# Reading a Mixed Surface: Nanobody Replacements Against a PadR-Family Regulator

Some binding sites ask for one kind of chemistry. This one asks for several at once. The target is a PadR-family transcriptional regulator from Actinomycetota, and its site combines a nonpolar patch on helices, a strand with two neighboring basic residues, a proline-rich loop and a lone acid. A binder has to cover the greasy parts without leaving the charged ones unpaired.

The binder is a nanobody, numbered sequentially along the chain rather than by an antibody scheme. Nothing here was measured in a laboratory: the structures and the binding outcomes are all computational predictions.

Target sequence: MNERTAQIRKGVVELAVLGLLVGGERYGSEIVDELGGQPALALTAGTVYPLLARLLKAEMISSTWRESPVGPPRKYYELTPRAATPTRRCIRPG

Starting nanobody: DVQLVESGGGLVQAGGSLRLSCAASGFTLNYGDGYWGRQAPGKGREWVSGIDGVEGSTAYASSVKGRFTISRDNAKNTLYLQMNNLKPEDTALYYCVKELSRSERELLNGDDDYYWGQGTQVTVSS

Backbone model:
Amino acid sequence: MNERTAQIRKGVVELAVLGLLVGGERYGSEIVDELGGQPALALTAGTVYPLLARLLKAEMISSTWRESPVGPPRKYYELTPRAATPTRRCIRPG
Amino acid sequence: DVQLVESGGGLVQAGGSLRLSCAASGFTLNYGDGYWGRQAPGKGREWVSGIDGVEGSTAYASSVKGRFTISRDNAKNTLYLQMNNLKPEDTALYYCVKELSRSERELLNGDDDYYWGQGTQVTVSS
């Protein structure tokens, strides 16, 4: 895969994660599972988790540990108000 | 084969310290949340500590906060629990726990969201 195609795919994956979070908060493995079922994206944990780290650093998402009645606490991710505003914050090709 | 192998347990006097290790094979601990759980004699399992797979932020049960520290070494695919100022009530079988993805659950032919290791015994004498 050439560098230009890799940058476009990275931008598409970012949009997919942000789009998923429009529908509500998710925990990390849930994001991997929901997007891994989309064959065009070919997403793995190795792609999603580093992306979540970048989105947190860019303040596009925030995270919270939440208690669970049936298991351990889980780390949930949600859009920040900044990311919920329509803009060109998504990754551009090139 | 998938395996989580805990080590570092043992007998220690109250006030002492132990460091537990969990070596993973067949999984990577680099992605997804990792945990330590424990089960005391005659009691149910309880969660002790967690560390997230994104930035390494941590969470602790109130009974251990300030005394236990969870950490992860991604290069060694290993999870740790440093336990300080141990008390007799910390006596338990301690488990390393890995949150599973759908593909991992399917590979293990199960539907549990978590894989638990075999455990390492920690016994704290008064």
């Amino acid at each position: 895969m050439n560098e230009r195609t890799a940058q476009i795919r990275k931008g598409v994956v970012e949009l997919a994660v942000l789009g998923l979070l429009v529908g509500g908060e998710r925990y990390g493995s849930e994001i991997v599972d929901e997007l891994g079922g989309q064959p065009a994206l070919a997403l793995t944990a190795g792609t999603v988790y580093p992306l979540l780290a970048r989105l947190l650093k860019a303040e596009m998402i925030s995270s919270t540990w939440r208690e669970s009645p049936v298991g351990p606490p889980r780390k949930y991710y949600e859009l920040t108000p900044r990311a919920a505003t329509p803009t060109r914050r998504c990754i551009r090709p090139g | 084969d998938v395996q989580l192998v805990e080590s570092g347990g043992g007998l220690v006097q109250a006030g002492g310290s132990l460091r537990l290790s969990c070596a993973a094979s067949g999984f990577t601990l680099n992605y997804g949340d990792g945990y330590w759980g424990r089960q005391a004699p005659g009691k149910g399992r309880e969660w002790v500590s967690g560390i997230d797979g994104v930035e390494g932020s941590t969470a602790y049960a109130s009974s251990v906060k300030g005394r236990f520290t969870i950490s992860r070494d991604n290069a060694k695919n290993t999870l740790y629990l440093q336990m300080n100022n141990l008390k007799p009530e910390d006596t338990a079988l301690y488990y390393c726990v890995k949150e599973l993805s759908r593909s991992e659950r399917e590979l293990l032919n199960g539907d549990d969201d978590y894989y638990w290791g075999q455990g390492t015994q920690v016994t704290v004498s008064s």

In the starting model, the binder's Y31 and V54 covered the helical patch around the target's Y49. Its D52 and E55 faced the target's K75, while E99 and D113 paired with the target's R74. Y35, W47 and Y114 met the proline loop, and R105 paired with the target's acid, D33. Each mutant below was compared with the best design so far, called the baseline.

## 1. D52W and G53V

The first mutant carried two neighboring CDR2 replacements, D52W and G53V. With both in place, binding was predicted to fall sharply, so the starting design remained the baseline. D52 had lain against the target's W65 and K75 and formed a salt bridge with K75. W52 still touched both residues but could not make the salt bridge, and V53 gained contact with the target's Y49. A likely reason is that added bulk did not repay the lost charge pairing, though the two replacements were not separated.

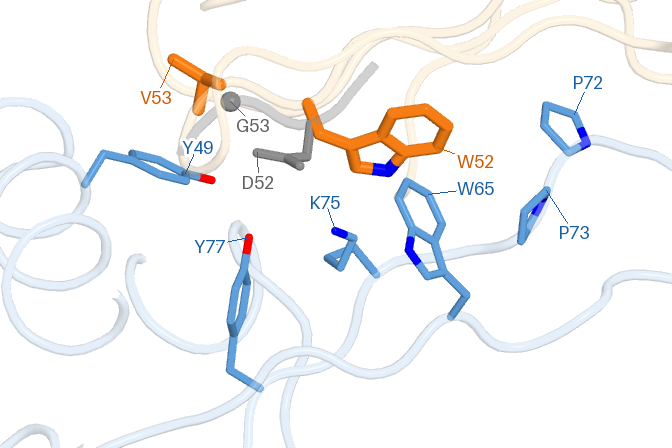
D52W and G53V beside the target's Y49, W65 and K75, with the old side chains gray, the new ones orange and the target's residues blue. These views use one predicted model apiece and draw its polar contacts as dashes; a bond that most other predictions lack is treated as absent in the text.

## 2. Y31N and D33R

Two CDR1 replacements came next, Y31N and D33R. This variant was annotated, by prediction, as strongly affinity-lowering, and the baseline stood. Y31 had rested on the target's A45, G46, Y49 and P50, contact that N31 mostly gave up. R33 settled against the target's W65 and K75, which D33 had only grazed. Placing a positive charge beside the basic K75 probably hurt, but the lost tyrosine contacts may have contributed too.

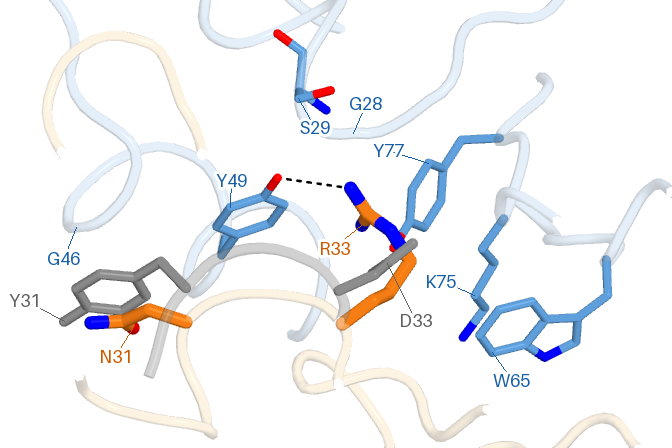
Y31N and D33R in CDR1, near the target's Y49, W65 and K75.

## 3. Y31L and G32L

The third mutant placed leucines side by side in CDR1, Y31L and G32L. Predicted binding to the target afterward was unchanged, tentatively, and the baseline was kept. L31 held on to only A45 of the four target residues Y31 had covered. L32, however, reached the target's S29, A45 and Y49, where G32 had made only slight contact with Y49. The new nonpolar contact may have offset what was lost, including the salt bridge between the binder's E99 and the target's R74.

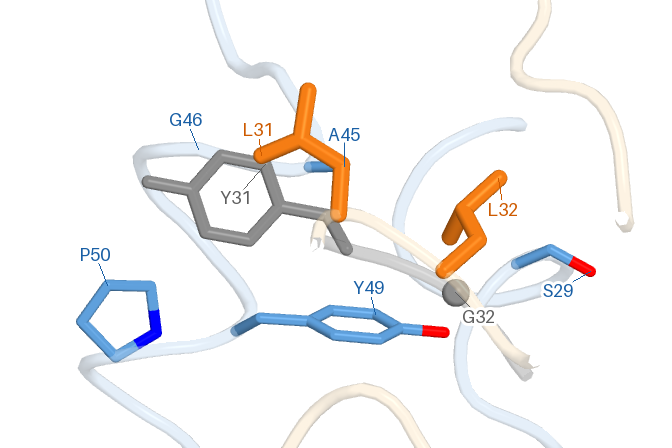
Y31L and G32L against the target's S29, A45, G46, Y49 and P50.

## 4. I51L and E55D

In CDR2, I51L was combined with E55D. Swapping in this pair was predicted to leave the nanobody a weaker binder of the target, so the baseline did not change. Position 51 only brushed the target's W65 before and after. D55 kept both E55's contact with the target's L56 and its salt bridge with K75, and the binder's D52 even gained a hydrogen bond to the target's Y77. The listed contacts therefore do not explain the drop.

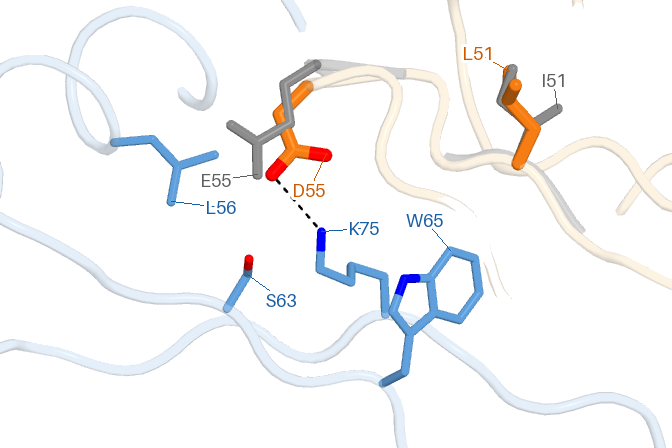
I51L and E55D, with the target's L56, S63, W65 and K75.

## 5. T58V

T58V was a single replacement near the end of CDR2. With it in place, binding was predicted to stay level, and the baseline was retained. T58 had touched the target's W65 only lightly, and V58 did the same. Exchanging a hydroxyl for a methyl group probably mattered little because this side chain contributed so little contact in the first place.

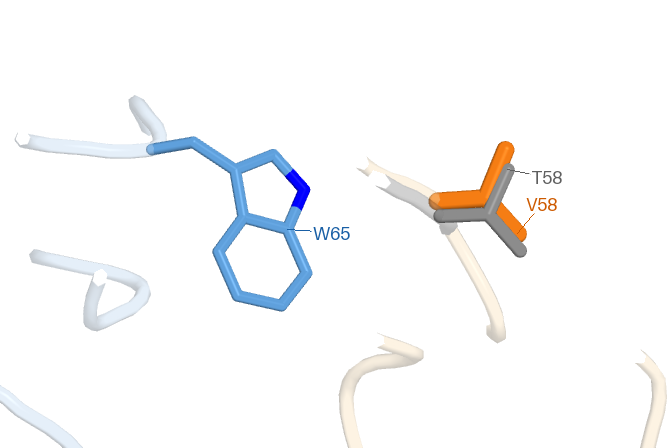
T58V beside the target's W65.

## 6. D33P and D52K

This mutant joined D33P in CDR1 to D52K in CDR2. The variant was annotated as strongly affinity-lowering in the predictions, and the baseline stayed put. In the baseline, D33 sat at the edge of the target's W65, R74 and K75, while D52 formed its salt bridge with K75. The mutant's modelled placement was too uncertain for its new contacts to be read. Even so, replacing an acid with lysine opposite the target's K75 would be expected to swap attraction for repulsion.

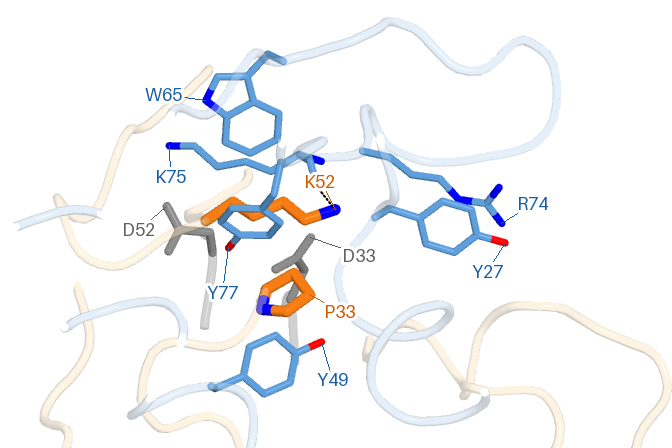
D33P and D52K near the target's Y49, W65, R74, K75 and Y77.

## 7. E99D and Y114F

Two CDR3 replacements were made together, E99D and Y114F. Binding to the target was predicted to improve, tentatively, and this mutant became the new baseline. D99 kept E99's hydrogen bond to the target's S29 and its salt bridge with R74. F114 lost the tyrosine's hydrogen bond to R74 but lay against both P72 and R74. That hydroxyl was evidently dispensable in this pairing, although the contacts do not show which replacement brought the gain.

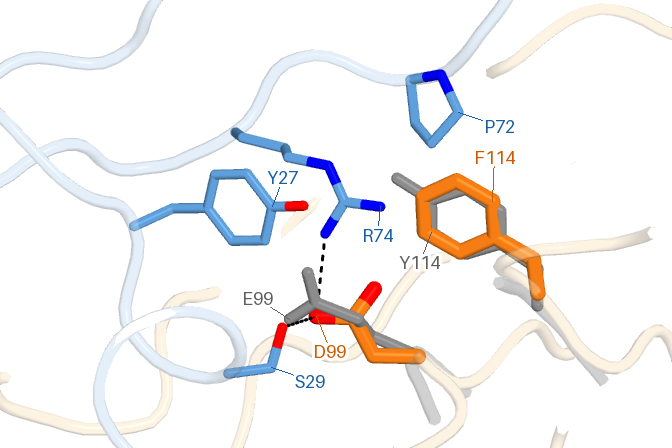
E99D and Y114F in CDR3, around the target's S29, P72 and R74.

## 8. T58E

Position 58 was revisited with T58E. Swapping it in was predicted to leave an equally good binder of the target, and the baseline from the previous trial remained. Like T58, E58 made only light contact with the target's W65, though the binder's Y35 now touched that tryptophan as well. With V58 also neutral, the likely lesson is that this edge position tolerates polar, nonpolar and charged side chains alike.

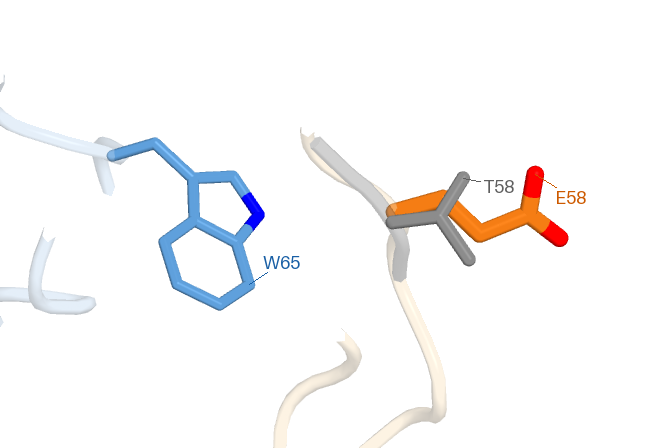
T58E beside the target's W65.

## 9. Y35F and F114I

Here Y35F in CDR1 accompanied F114I in CDR3. With both in place, binding was predicted to fall, and the baseline was unchanged. Y35 had used its side chain to hydrogen-bond to the backbone of the target's P73. F35 could not, although it touched W65, P72 and P73. I114 still met P72 and R74, but without an aromatic ring. Losing the tyrosine's hydroxyl, the ring at 114, or both may explain the drop.

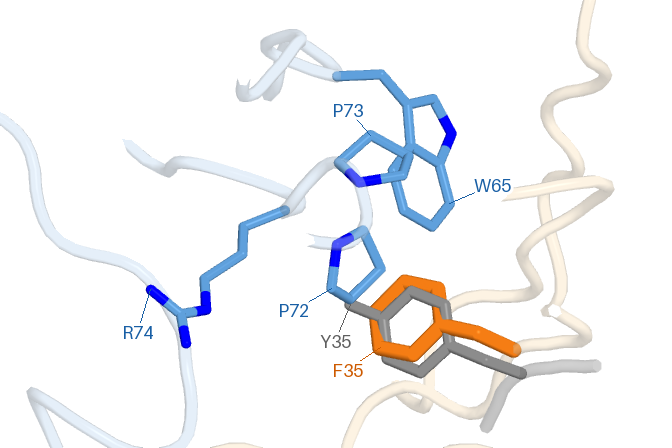
Y35F against the target's W65, P72, P73 and R74.

## 10. E55W and R102I

The next mutant paired E55W in CDR2 with R102I in CDR3. It was annotated as affinity-lowering by the predictions, leaving the baseline as it was. E55 had touched the target's L56, hydrogen-bonded to S63 and formed a salt bridge with K75. W55 leaned on A53, L56 and K57 instead, with neither polar link. I102 retained the contact with the target's D33 and the hydrogen bond made by the binder's own backbone. The lost charge pairing at 55 is a plausible cause, but the trial does not isolate it.

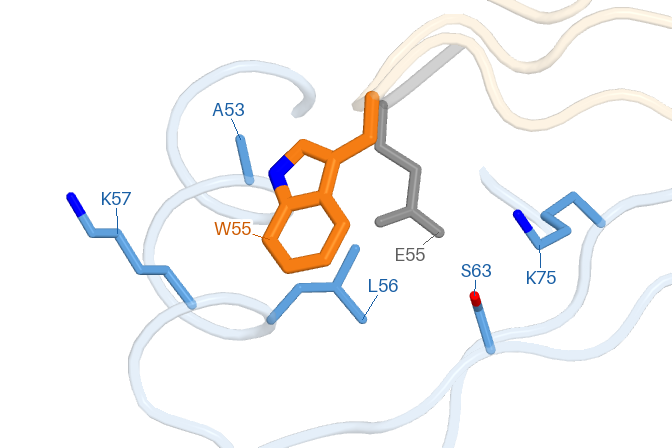
E55W near the target's A53, L56, K57, S63 and K75.

## 11. D52L and R105M

D52L in CDR2 was tested with R105M in CDR3. Binding to the target was predicted to be much reduced, and the baseline held. L52 touched the target's W65, P73 and K75 but had no charge to offer K75. R105 had formed a salt bridge with the target's D33, whereas M105 made no lasting contact. Two charge pairings vanished together, which probably accounts for much of the fall, in shares that cannot be assigned.

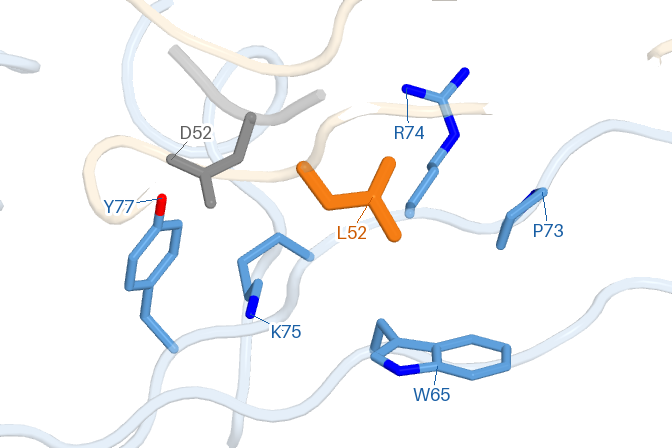
D52L beside the target's W65, P73, R74, K75 and Y77.

## 12. S101F

S101F was a lone CDR3 replacement. Swapping it in was predicted to leave the nanobody a stronger binder of the target, and the mutant became the new baseline. S101 had only skimmed the target's D33. F101 lay across S29, V32, A45 and Y49, while the binder's E55 lost its hydrogen bond to S63. The gain probably came from covering a largely nonpolar patch with a large aromatic side chain, and here no second replacement clouds the reading.

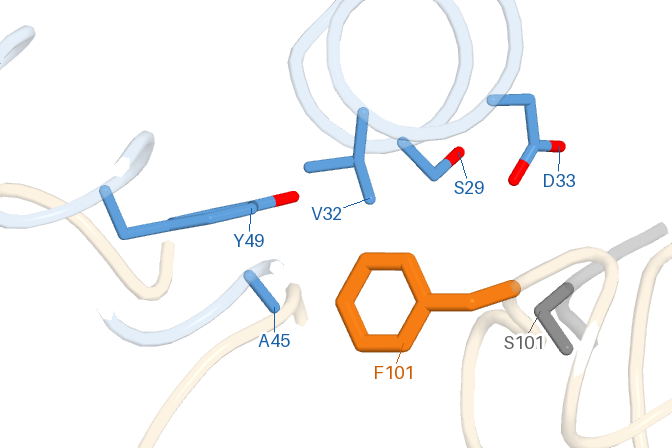
S101F among the target's S29, V32, D33, A45 and Y49.

## 13. D52S and E55R

Both CDR2 acids were replaced in this mutant, as D52S and E55R. With these in place, binding was predicted to fall sharply, and the S101F design stayed the baseline. D52 and E55 had each formed a salt bridge with the target's K75, and E55 had also touched L56. The mutant's placement could not be modelled reliably, so its contacts say little. Removing two negative charges and adding a positive one near a lysine is nonetheless a likely cause.

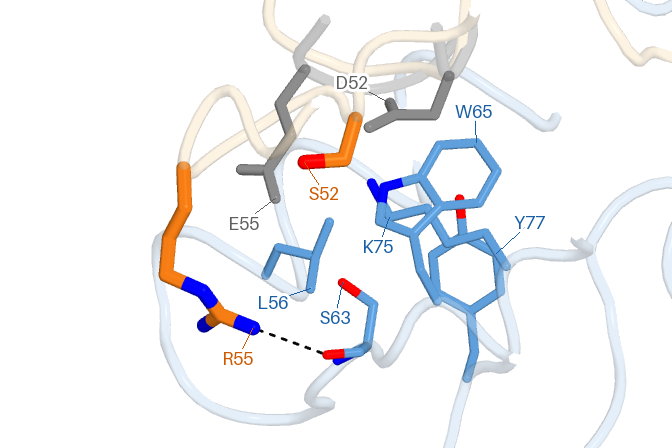
D52S and E55R around the target's L56, S63, W65, K75 and Y77.

## 14. Y31T

Y31T tested this CDR1 position on its own. The variant was annotated as affinity-preserving by the predictions, and the baseline did not move. Y31 had covered the target's A45, G46, Y49 and P50, while T31 kept only A45. Much of the tyrosine's contact was therefore apparently not essential, at least with F101 already covering A45 and Y49 nearby.

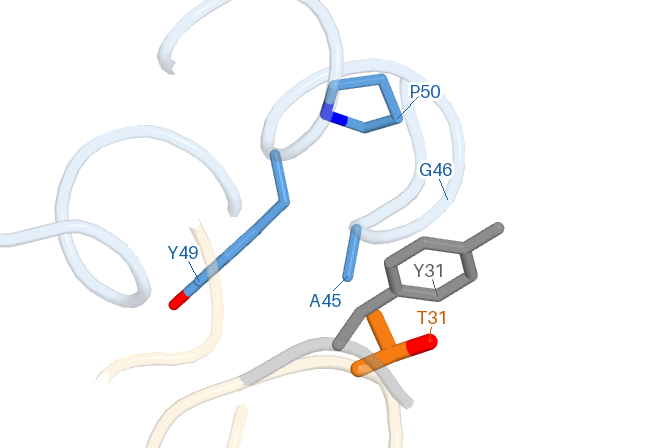
Y31T over the target's A45, G46, Y49 and P50.

## 15. G32A and G34M

Two CDR1 glycines were replaced together, G32A and G34M. Binding to the target was predicted to improve, tentatively, and this mutant became the new baseline. A32 only grazed the target's Y49, as G32 had, and position 34 had no target contact before or after. The visible change lay between them: the binder's D33 now touched Y49 and hydrogen-bonded to it. That added polar link may account for the gain, but which replacement produced it is unknown.

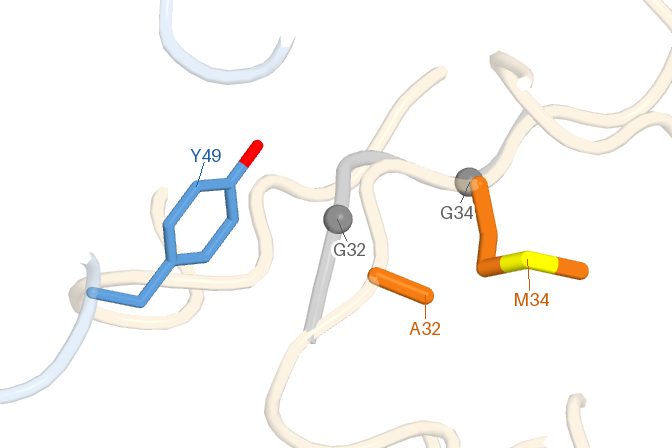
G32A and G34M in CDR1, with the target's Y49.

## 16. E106L and D111T

E106L and D111T sat further along CDR3. Swapping them in was predicted to leave an equally good binder of the target, so the baseline was kept. Neither original side chain held a contact with the target, and neither did L106 or T111. Their distance from the interface is the simplest explanation for the level result.

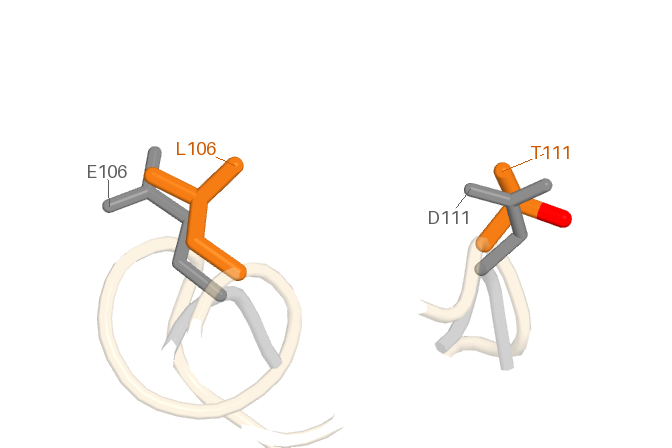
E106L and D111T in CDR3, where no target residue is close enough to be drawn.

## 17. G110T and D112S

The same stretch of CDR3 received G110T and D112S. With both in place, binding was predicted to stay level, and again the baseline stood. Positions 110 and 112 were clear of the target before and after the change. As these side chains had no direct role at the interface, their chemistry probably had little to act on.

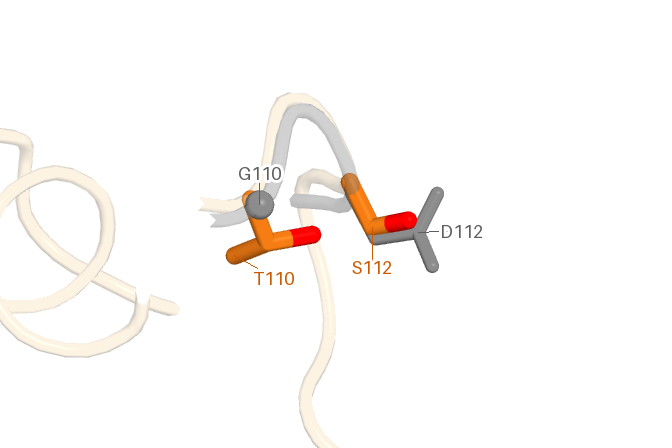
G110T and D112S in CDR3, with no target residue near enough to be drawn.

## 18. A59L and D99Q

A59L in CDR2 was joined to D99Q in CDR3. The variant was annotated as affinity-preserving, again by prediction, and the baseline remained. L59 kept A59's contact with the target's W65 and added P73. D99 had hydrogen-bonded to S29 and formed a salt bridge with R74; Q99 hydrogen-bonded to both. Those polar links may have softened the loss of charge, though a benefit from L59 could also have masked a cost.

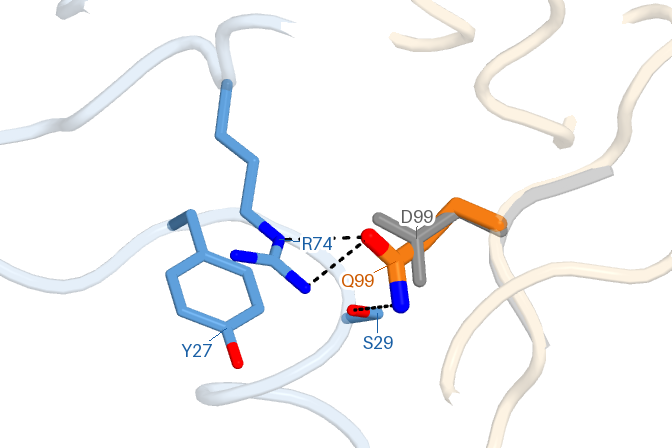
D99Q near the target's Y27, S29 and R74.

## 19. D99Y

D99Y changed position 99 alone. Binding to the target was predicted to be reduced, tentatively, and the baseline was unchanged. Y99 touched the target's S29 and hydrogen-bonded to its D33, but the salt bridge with R74 was gone. The binder's Y35 also lost its hydrogen bond to the backbone of P73. An uncharged aromatic was probably a poor substitute for a side chain that could satisfy R74.

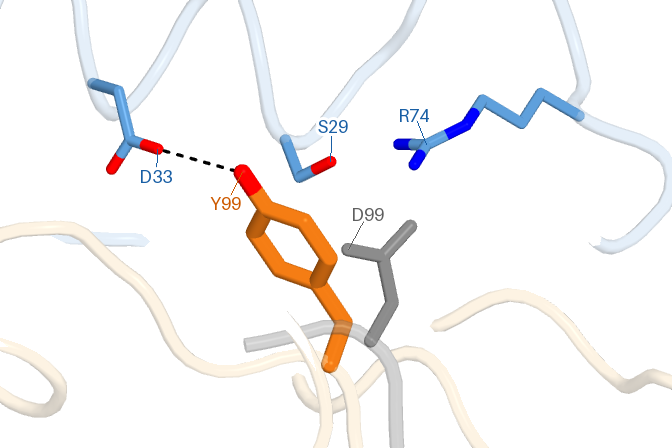
D99Y beside the target's S29, D33 and R74.

## The design that came out best

The best design overall was the mutant from trial 15. It combined E99D, Y114F, S101F, G32A and G34M, and was predicted to bind far better than the starting nanobody.

Final nanobody: DVQLVESGGGLVQAGGSLRLSCAASGFTLNYADMYWGRQAPGKGREWVSGIDGVEGSTAYASSVKGRFTISRDNAKNTLYLQMNNLKPEDTALYYCVKDLFRSERELLNGDDDFYWGQGTQVTVSS

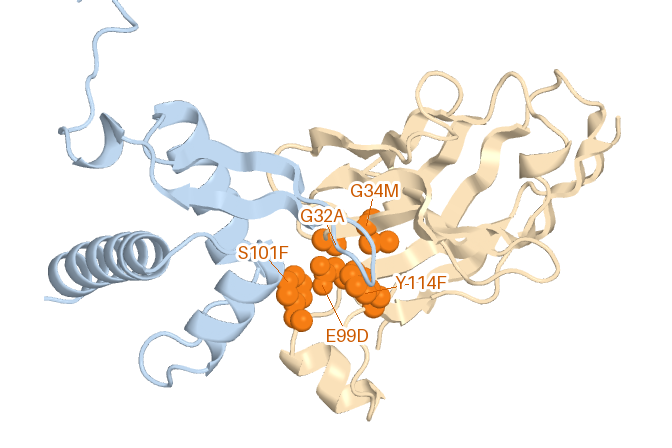
The whole final complex, with the target pale blue, the binder pale orange and the side chains that differ from the start shown as orange spheres.

## What this target wants from a binder

The predictions favor negative charge opposite the target's basic strand. At position 52, tryptophan, lysine, leucine and serine all came with large predicted losses. Each had a partner replacement, so the case for aspartate is strong but not isolated. Position 55 points the same way: tryptophan and arginine accompanied losses, and even aspartate did so alongside I51L, making glutamate the safest choice.

Position 99 needs a side chain that can satisfy R74. Aspartate belonged to an improved pair, glutamine held level alongside A59L, and tyrosine alone was worse. At position 33, arginine and proline both appeared in much weaker mutants, while the aspartate of the final model reaches Y49. Keeping it is favored, with the same caution about paired replacements.

The nonpolar helical patch wants an aromatic from CDR3. Phenylalanine at 101 is the clearest single gain, covering V32, A45 and Y49. Position 31 is more forgiving, since threonine alone held level, as did leucine beside L32. Near the proline loop, tyrosine at 35 and phenylalanine at 114 look like the best-supported pair; changing both together weakened predicted binding. Arginine at 105 matches the target's D33, but its loss was tested only alongside D52L.

Position 58 and the outlying CDR3 positions 106, 110, 111 and 112 tolerated the changes tried, leaving room to adjust other properties. Above all, the predictions advise against trading a paired charge for bulk, or setting a positive side chain against K75. Greasy contact helped most clearly where it covered a nonpolar surface and left the charge pairs intact.